Engineer: The target is a type I secretion C-terminal target domain-containing protein from an unclassified Halomonas, possibly just one domain of it.

Target sequence: LGDAGTVTLPSTDVIKDFTLGTFGVDENADKLDISDLLQAATAQDVDDYVRAHQEGEDTVLSVKTRGGIGDDGEGADQVITLIGVDMEGASSQDFLVKLINSGQLDVE

Starting antibody Fv: VH: QVQLVESGGGVAQPGRSLRLSCAASGFHFSLASMHWVRQAPGKGLEWVAGIISIRGKTYYTDSVKGRFTISRDNSRSTLYLDINSLRAEDTAVYYCARLRREDGDYYFGLWGLGTLVTVSS VL: DIQVTQSPSSLSAFVGDRVTITCRASQGIGYYLNWYQQKPGRAPKLLISSASILQRGVPSRFTASGSGTHFTLTISSLQPEDFATYYCQQGKNPESLAFGGGTKVDIK

The two are predicted to dock like this:
């Protein structure tokens, strides 16, 4: 189901059964690695590239691989839907920091 | 209010050490690419060091490698620059700045007010 | 490493004059060139990103253009508040950021 968005039109991916937790500690916790999608070399400010939004029962990650993503995900060239993942009212930035700190999102 | 506030500057003798601090507010500091840019009196801007992302990868201009250490404390939203083995040419105003990227371009969109370091014998 | 050089290093002009500042890069940087204004005793302020994009709040008398290795900043009708030093900065390589030497603009 995972496919990197590298074409003229935005690519979309759907990830089923993504399990929240602490990667490497919780047996079933999953990791999403988007480092290959990002063209940022070394000066990555995640806030330039990624937004998370709740869409119904799902979490949608919008990625603009060259930076400058809009607050509502405007300009995304990759969209990744995490089926059944609830942000539980967290802001985009709080949710993303949580994923990064738990080892579940790799951006570099 | 989004802002950066530097502190820790002052007068020091060559060979001594100083720690500069930069307090950040109004944005998610832990996600930010944070940098130091300095300006010697009457001279231009010189990028000094950067620390990117919460994983802490660091970069330095050649003239300060081995003497300067950039670091961050995300729990206090504070950026540091430890300046060791001070030299006269380190005399400058030191600015804290956030590097942003938009459509492939890297630029400094947010700057502090600066803190002056004077190295005199 | 990518170096940028500015000319002139200083200039004096009357209020109302058209002023042009040039920045050259040591190798092609596309349109990844930024301009800053610094007034005495103040931090630099971003004026122009990506060679030509005016930042919010910047007066329309400021324009900029260029790509590759040759870039210009123009003030179409110099005002007293434009007394400042102007810097270009290459934005292509974040691992070795570089500023131009600056152009000091004095109002006669």
């Amino acid at each position: 189901l995972g496919d990197a968005g590298t074409v003229t039109l935005p690519s979309t991916d759907v990830i089923k059964d993504f399990t929240l937790g602490t990667f490497g500690v919780d047996e079933n916790a999953d990791k999403l690695d988007i480092s290959d999608l990002l063209q940022a070399a070394t000066a990555q400010d995640v806030d330039d590239y990624v937004r998370a939004h709740q869409e119904g029962e799902d979490t949608v990650l919008s990625v603009k691989t060259r930076g400058g993503i809009g607050d509502d995900g405007e300009g995304a060239d990759q969209v990744i839907t995490l089926i059944g993942v609830d942000m539980e009212g967290a802001s985009s930035q709080d949710f993303l920091v949580k994923l990064i700190n738990s080892g579940q999102l790799d951006v570099e | 209010q989004v802002q950066l506030v530097e502190s820790g500057g002052g007068v020091a003798q060559p060979g001594r050490s100083l720690r500069l601090s930069c307090a950040a507010s109004g944005f998610h500091f832990s996600l930010a690419s944070m940098h130091w840019v300095r300006q010697a009196p009457g001279k231009g801007l010189e990028w000094v060091a950067g620390i990117i992302s919460i994983r802490g990868k660091t970069y330095y201009t050649d003239s300060v490698k081995g003497r300067f250490t950039i670091s961050r404390d995300n729990s206090r939203s504070t950026l540091y620059l430890d300046i060791n083995s001070l030299r006269a040419e380190d005399t400058a105003v030191y600015y804290c700045a956030r590097l942003r990227r938009e459509d492939g371009d890297y630029y400094f969109g947010l700057w502090g007010l600066g803190t002056l370091v004077t190295v005199s014998s | 490493d990518i170096q940028v050089t500015q000319s002139p290093s200083s200039l004096s002009a009357f209020v109302g004059d058209r002023v042009t500042i040039t920045c050259r890069a040591s190798q092609g940087i596309g349109y990844y060139l930024n301009w800053y204004q610094q007034k005495p005793g103040r931090a630099p302020k971003l004026l122009i990103s990506s060679a030509s994009i005016l930042q919010r709040g910047v007066p329309s008398r400021f324009t900029a253009s260029g790509s590759g290795t040759h870039f210009t900043l123009t003030i179409s009708s110099l005002q007293p508040e434009d007394f400042a030093t102007y810097y270009c900065q290459q934005g292509k390589n974040p691992e070795s950021l570089a500023f131009g030497g600056g152009t000091k603009v004095d109002i006669k």

Where is the site?

Analyst: It spans helices and loops within target residues 41–49, 64–68 and 93–108. All structures and outcomes here are computed predictions, with no binding measurements behind them. Numbering runs sequentially along each chain rather than by an antibody scheme. Binder residues are marked heavy or light; the rest are the target's.

Engineer: How does heavy S33A affect recognition of the target?

Analyst: Predicted recognition improves. The starting design has no reliable placement, whereas heavy Ala33, in CDR-H1, rests against Gln44 and Asp45, its backbone hydrogen-bonding to Asp45. A small nonpolar group may fit here better than a hydroxyl. This becomes the running best.

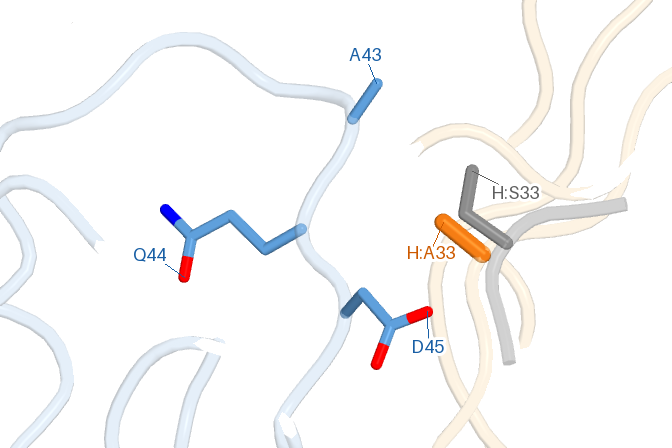
Heavy S33A beside Ala43, Gln44 and Asp45, with the old side chain gray, the new orange and target residues blue. Throughout, dashed lines are the polar contacts of just the one model drawn; the text follows the consensus of the predictions, so the two can differ.

Engineer: Is adding heavy S53A and I54V an upgrade or a downgrade?

Analyst: A predicted upgrade, and both carry forward. In CDR-H2, heavy Ser53 only grazes Glu108, while alanine forms a backbone-to-backbone hydrogen bond with Gln44. Heavy Val54 keeps isoleucine's Ile100 contact and adds Val107 and Glu108. Elsewhere, heavy Arg55 gains a salt bridge to Glu108 and heavy Arg101 a hydrogen bond to Tyr49. Together, the smaller side chains may let the loop settle closer.

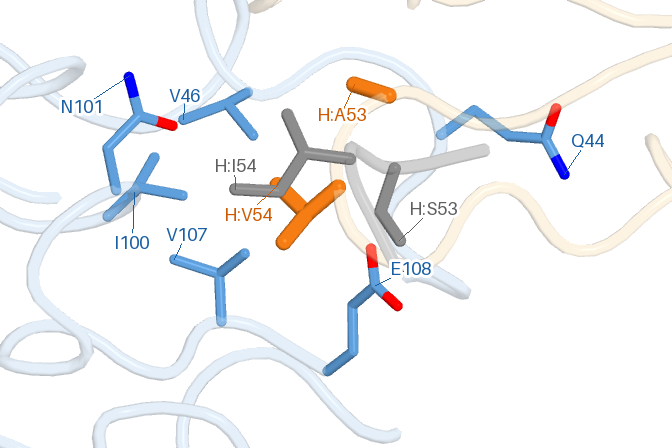
Heavy S53A and I54V near Gln44, Ile100, Val107 and Glu108.

Engineer: What do heavy R101Y and Y106N do to binding?

Analyst: They sharply weaken predicted binding. In the running best's CDR-H3, heavy Arg101 hydrogen-bonds to Tyr49 and the Ala41 backbone, and heavy Tyr106 to the Ala41 and Thr42 backbones. The variant has no dependable pose, and the two effects cannot be separated.

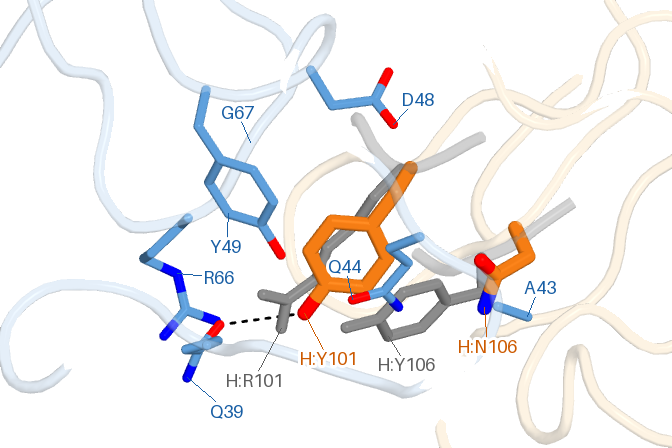
Heavy R101Y and Y106N near Gln44, Asp48, Tyr49 and Arg66.

Engineer: Do heavy G104S and Y106W weaken or strengthen the grip?

Analyst: They greatly weaken the modelled grip, leaving the placement uncertain. Heavy Gly104 pairs backbone to backbone with Arg66. Serine might restrict that turn, or tryptophan might fit poorly in tyrosine's place beside Thr42.

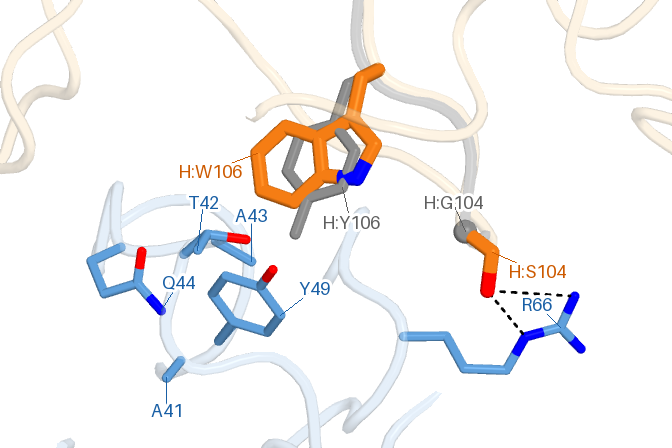
Heavy G104S and Y106W near Ala41, Thr42 and Arg66.

Engineer: Describe the change in predicted affinity from heavy H28E and A33S.

Analyst: Predicted affinity falls steeply, with no convincing complex. Heavy His28, in CDR-H1, touches Gln93 and hydrogen-bonds to Asp94, which could repel glutamate. Heavy A33S also undoes the earlier gain, so charge may not be the whole story.

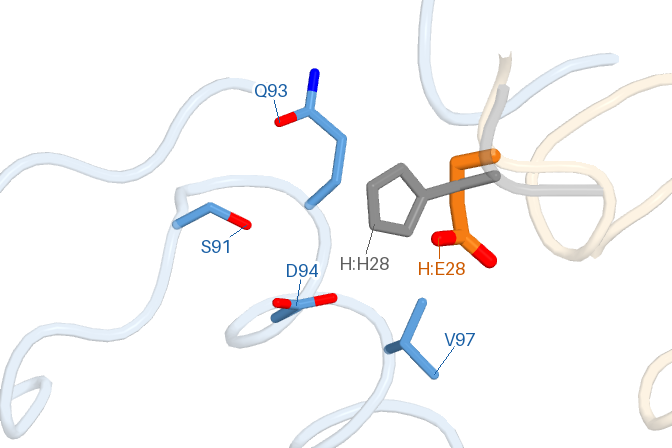
Heavy H28E, overlaid on the earlier pose, near Gln93, Asp94 and Val97.

Engineer: How does recognition respond to heavy I52V and R101L?

Analyst: Predicted recognition suffers. Heavy Ile52 lies against Gln44, which the shorter valine scarcely reaches. Heavy Leu101 keeps the backbone bonds to Asp48 and Gly68, but its hydrocarbon side chain cannot replace arginine's hydrogen bonds to Ala41 and Tyr49. Heavy His35 also loses its hydrogen bond to Gln44.

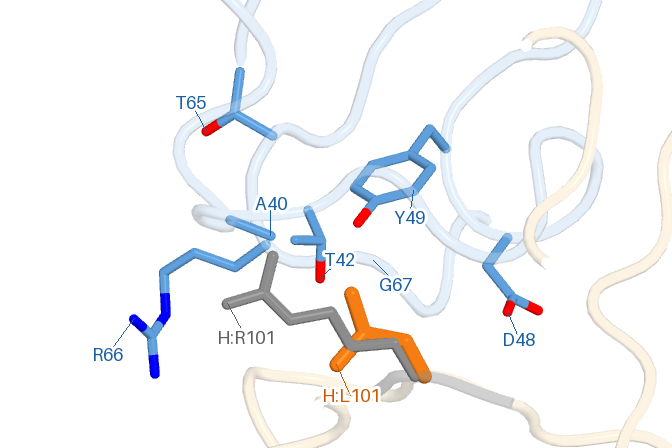
Heavy R101L near Asp48, Tyr49, Arg66 and Gly67.

Engineer: Is heavy L31N an upgrade or a downgrade?

Analyst: A large predicted downgrade, without a trustworthy pose. Heavy Leu31, in CDR-H1, nestles against Val46, Gln93 and Val97 and pairs with the Val46 backbone. Asparagine is similar in size but polar, so it probably suits this largely hydrophobic patch poorly.

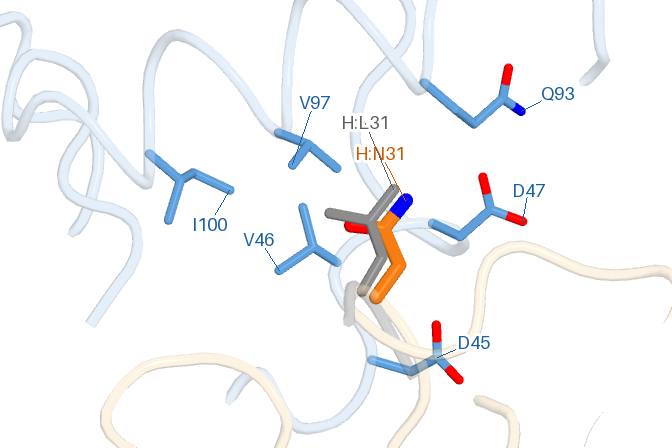
Heavy L31N, overlaid on the earlier pose, near Val46, Gln93 and Val97.

Engineer: What happens to binding with heavy D103T and Y106V?

Analyst: Computed binding weakens severely, and no clear pose emerges. Heavy Asp103 forms a salt bridge with Lys64 and backbone bonds with Arg66 and Gly67. Threonine lacks that charge, and valine lacks tyrosine's hydroxyl for bonding to Ala41 and Thr42. Either loss could matter.

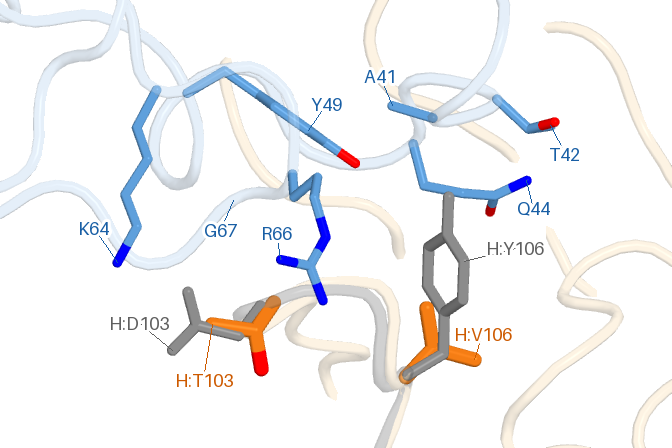
Heavy D103T and Y106V, overlaid on the earlier pose, near Thr42, Lys64 and Arg66.

Engineer: Do heavy I52S and light Y32D loosen or tighten the grip?

Analyst: They tighten the predicted grip, and both join the running best. Heavy Ser52 retains the Gln44 contact and adds a hydrogen bond to Glu108. In CDR-L1, light Tyr32 only brushes Arg66, and aspartate has no consistent partner. Heavy Tyr59 and light Pro94 gain contacts with Gln44, although salt bridges from heavy Arg55 to Glu108 and heavy Arg100 to Asp45 disappear. The new hydroxyl plausibly helps, but neither substitution is isolated.

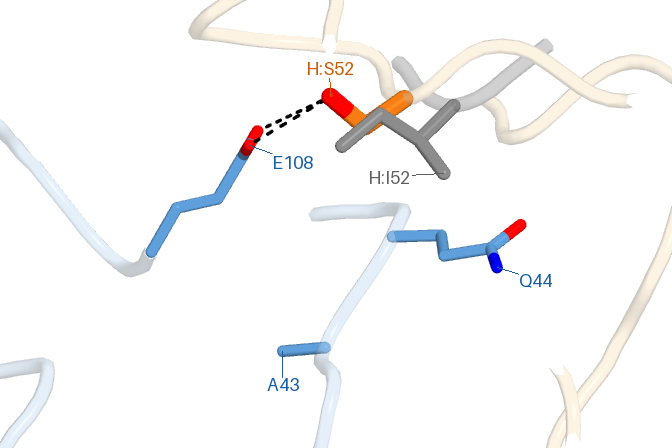
Heavy I52S near Ala43, Gln44 and Glu108.

Engineer: How does predicted affinity change with heavy S52Y and R101I?

Analyst: Predicted affinity drops sharply. Heavy Tyr52 gains hydrogen bonds along Ala41 to Ala43 but gives up Gln44 and Glu108, while heavy Ile101 loses the hydrogen bond to Tyr49. Heavy His35, heavy Tyr59 and light Pro94 also lose interactions with Gln44. The new contacts apparently cannot compensate.

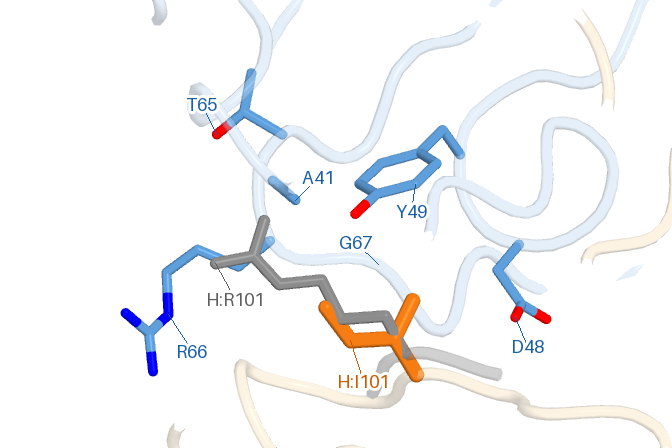
Heavy R101I near Asp48, Tyr49 and Arg66.

Engineer: What effect do heavy H28D and K57R have on recognition?

Analyst: Modelled recognition suffers badly, and the placement becomes unreliable. Replacing heavy His28 again puts an acid where it would face Asp94, suggesting repulsion. Heavy Lys57, in CDR-H2, only skims Glu108, and this pair leaves arginine's effect unresolved.

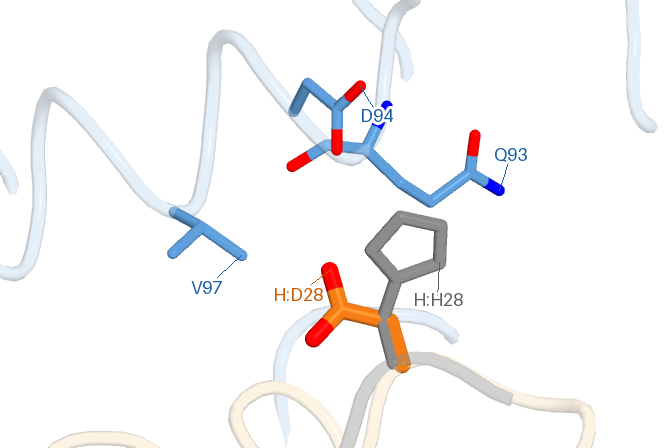
Heavy H28D, overlaid on the earlier pose, near Gln93, Asp94 and Val97.

Engineer: Is the design with heavy S52D and R100Q an upgrade or a downgrade?

Analyst: A major predicted downgrade, with no settled pose. Heavy Arg100 forms salt bridges with Asp47 and Asp48, which neutral glutamine cannot make, and heavy Asp52 would face Glu108. Both substitutions shift the binder's charge negative beside target acids, a likely mismatch.

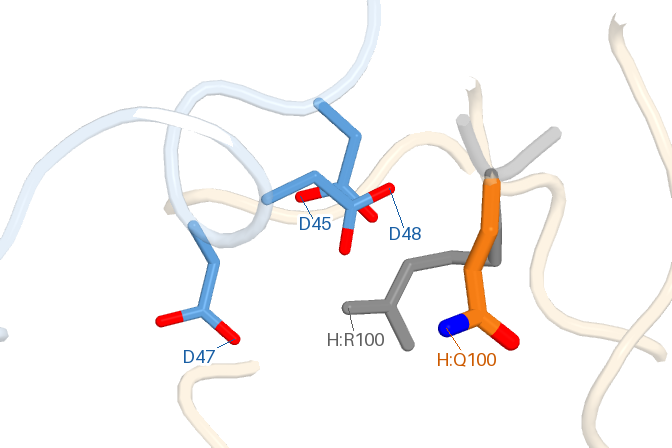
Heavy R100Q near Asp45, Asp47 and Asp48.

Engineer: What do heavy L31F and A33S do to binding?

Analyst: They weaken predicted binding greatly. Heavy Phe31 keeps leucine's partners and adds Asp47 and Ile100, and heavy Ser33 adds backbone bonds to Gln44 and Asp45, so the local contacts don't explain it. However, heavy His35, Ser52 and Tyr59 all lose interactions with Gln44, suggesting that extra bulk shifts the neighbouring interface.

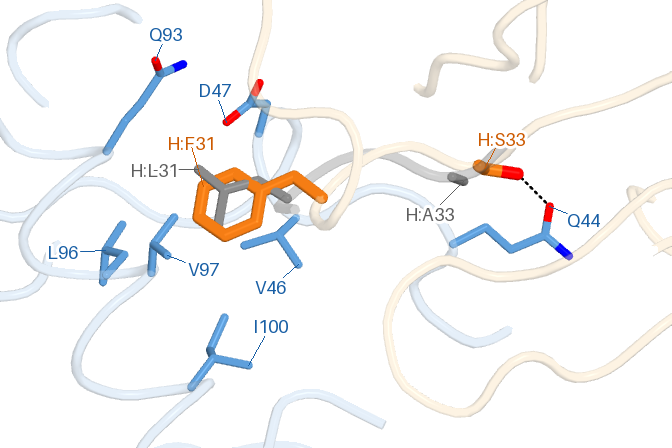
Heavy L31F and A33S near Gln44, Val46, Val97 and Ile100.

Engineer: Is the grip weaker or stronger with heavy L31P and Y106R?

Analyst: Far weaker in the prediction, which offers no firm placement. Proline lacks an amide hydrogen and constrains the backbone, so it may disturb heavy Leu31's fit against Val46, Leu96 and Val97. Arginine replaces a tyrosine bonded to the Thr42 backbone, and its share is unknown.

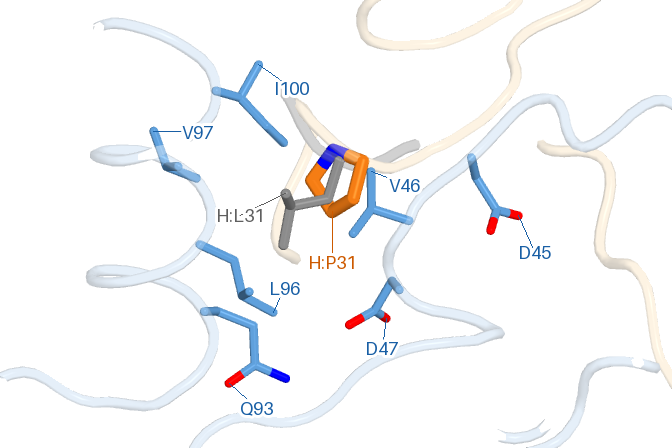
Heavy L31P, overlaid on the earlier pose, near Val46, Leu96 and Val97.

Engineer: Describe the change in predicted affinity from heavy K57R and Y106V.

Analyst: Predicted affinity rises, and both enter the running best. Where lysine hardly reaches Glu108, heavy Arg57 lies against it and hydrogen-bonds to its backbone. Heavy Val106 gives up the Thr42 bond and makes no lasting contact, while heavy Arg101 regains its Ala41 bond and no longer holds its charge close to Arg66. Both substitutions appear in earlier losing designs, which points suspicion at their partners there, heavy H28D and D103T, although the latter comes on a different background.

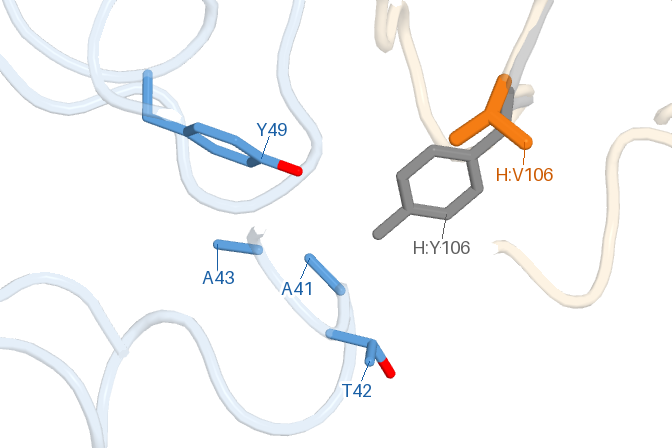
Heavy Y106V near Ala41, Thr42, Ala43 and Tyr49.

Engineer: How do heavy S52M and G104D affect recognition?

Analyst: Computed recognition suffers greatly. Heavy Met52 still touches Gln44 but loses the Glu108 hydrogen bond. Heavy Asp104 keeps glycine's backbone bond to Arg66 and adds packing there, without a salt bridge. Despite some gains elsewhere, heavy Ser30, Leu31 and His35 lose interactions with Val97, Leu96 and Gln44 respectively, suggesting that CDR-H1 sits less snugly.

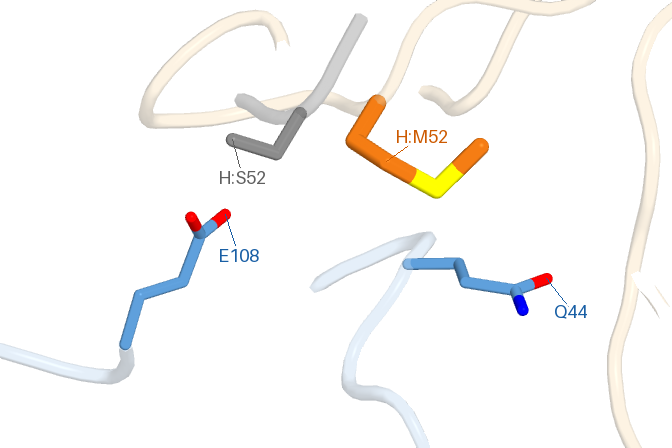
Heavy S52M near Gln44 and Glu108.

Engineer: Do heavy R100H and R101M make an upgrade or a downgrade?

Analyst: A steep predicted downgrade, with the pose unresolved. Mostly neutral histidine is unlikely to sustain heavy Arg100's salt bridges to Asp47 and Asp48. Methionine could mimic heavy Arg101's packing, but probably not its hydrogen bonds to Ala41 and Tyr49.

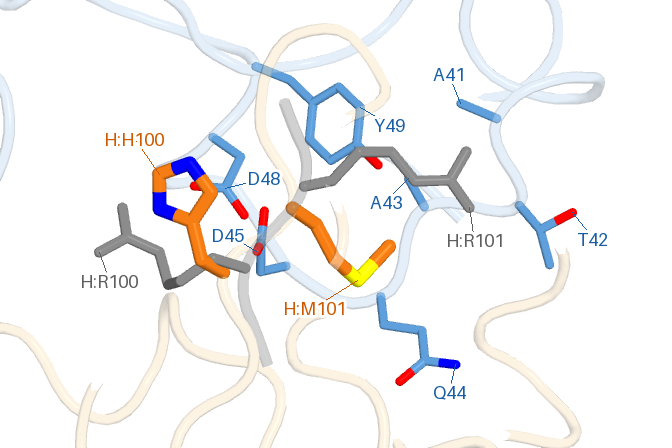
Heavy R100H and R101M, overlaid on the earlier pose, near Ala41, Asp48 and Tyr49.

Engineer: What do heavy L31V and D103N do to binding?

Analyst: Expected binding weakens sharply, with no credible pose. Valine is hydrophobic but shorter than heavy Leu31, and may not span Val46, Leu96 and Val97. Asparagine keeps heavy Asp103's shape without the charge that pairs with Lys64. Either could be responsible.

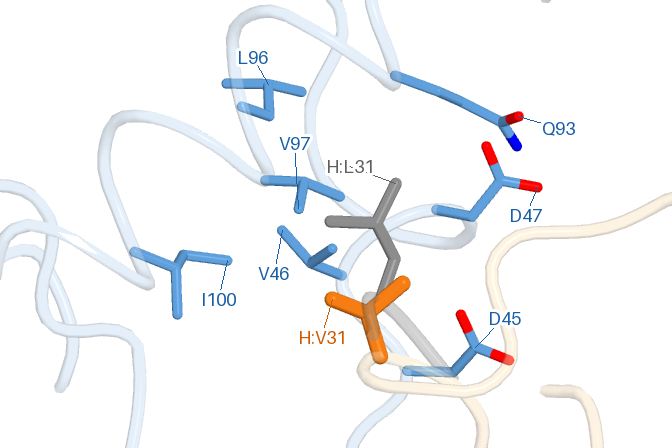
Heavy L31V, overlaid on the earlier pose, near Val46, Leu96 and Val97.

Engineer: Which design is best overall?

Analyst: The one carrying heavy S33A, I52S, S53A, I54V, K57R and Y106V with light Y32D. It is predicted to bind far better than the start, with a confidently modelled interface.

Final sequence: VH: QVQLVESGGGVAQPGRSLRLSCAASGFHFSLAAMHWVRQAPGKGLEWVAGISAVRGRTYYTDSVKGRFTISRDNSRSTLYLDINSLRAEDTAVYYCARLRREDGDVYFGLWGLGTLVTVSS VL: DIQVTQSPSSLSAFVGDRVTITCRASQGIGYDLNWYQQKPGRAPKLLISSASILQRGVPSRFTASGSGTHFTLTISSLQPEDFATYYCQQGKNPESLAFGGGTKVDIK

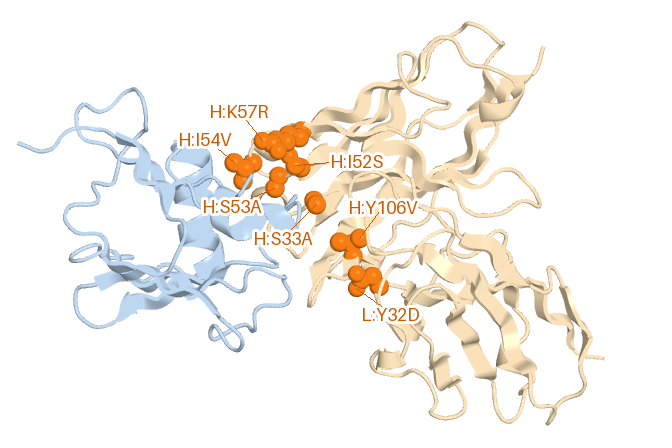
The whole final complex, with the target pale blue, the binder pale orange and side chains that differ from the start as orange spheres.

Engineer: What does this target want from a binder?

Analyst: The predictions favor an interface carried mainly by the heavy chain. In CDR-H1, that means heavy Leu31 on the hydrophobic patch of Val46, Leu96 and Val97, a small heavy Ala33, and heavy His28 beside Asp94. In CDR-H2, compact heavy Ser52, Ala53 and Val54 span Gln44 and Glu108, while heavy Arg55 and Arg57 engage Asp106 and Glu108.

In CDR-H3, they favor complementary charge: heavy Arg98 and Arg100 at the Asp47–Asp48 pair, and heavy Asp103 opposite Lys64. Heavy Arg101 supplies both packing and hydrogen bonds, heavy Gly104 pairs with the Arg66 backbone, and heavy position 106 need not be aromatic.

They disfavor designs that put acids at heavy 28 or 52, add bulky groups at heavy 52, replace heavy Leu31 or Gly104, or remove charge at heavy 100, 101 or 103, though most of that evidence comes from paired substitutions. They also favor preserving the network around Gln44: every losing design that retains a pose lacks its hydrogen bond from heavy His35, whatever contacts it gains.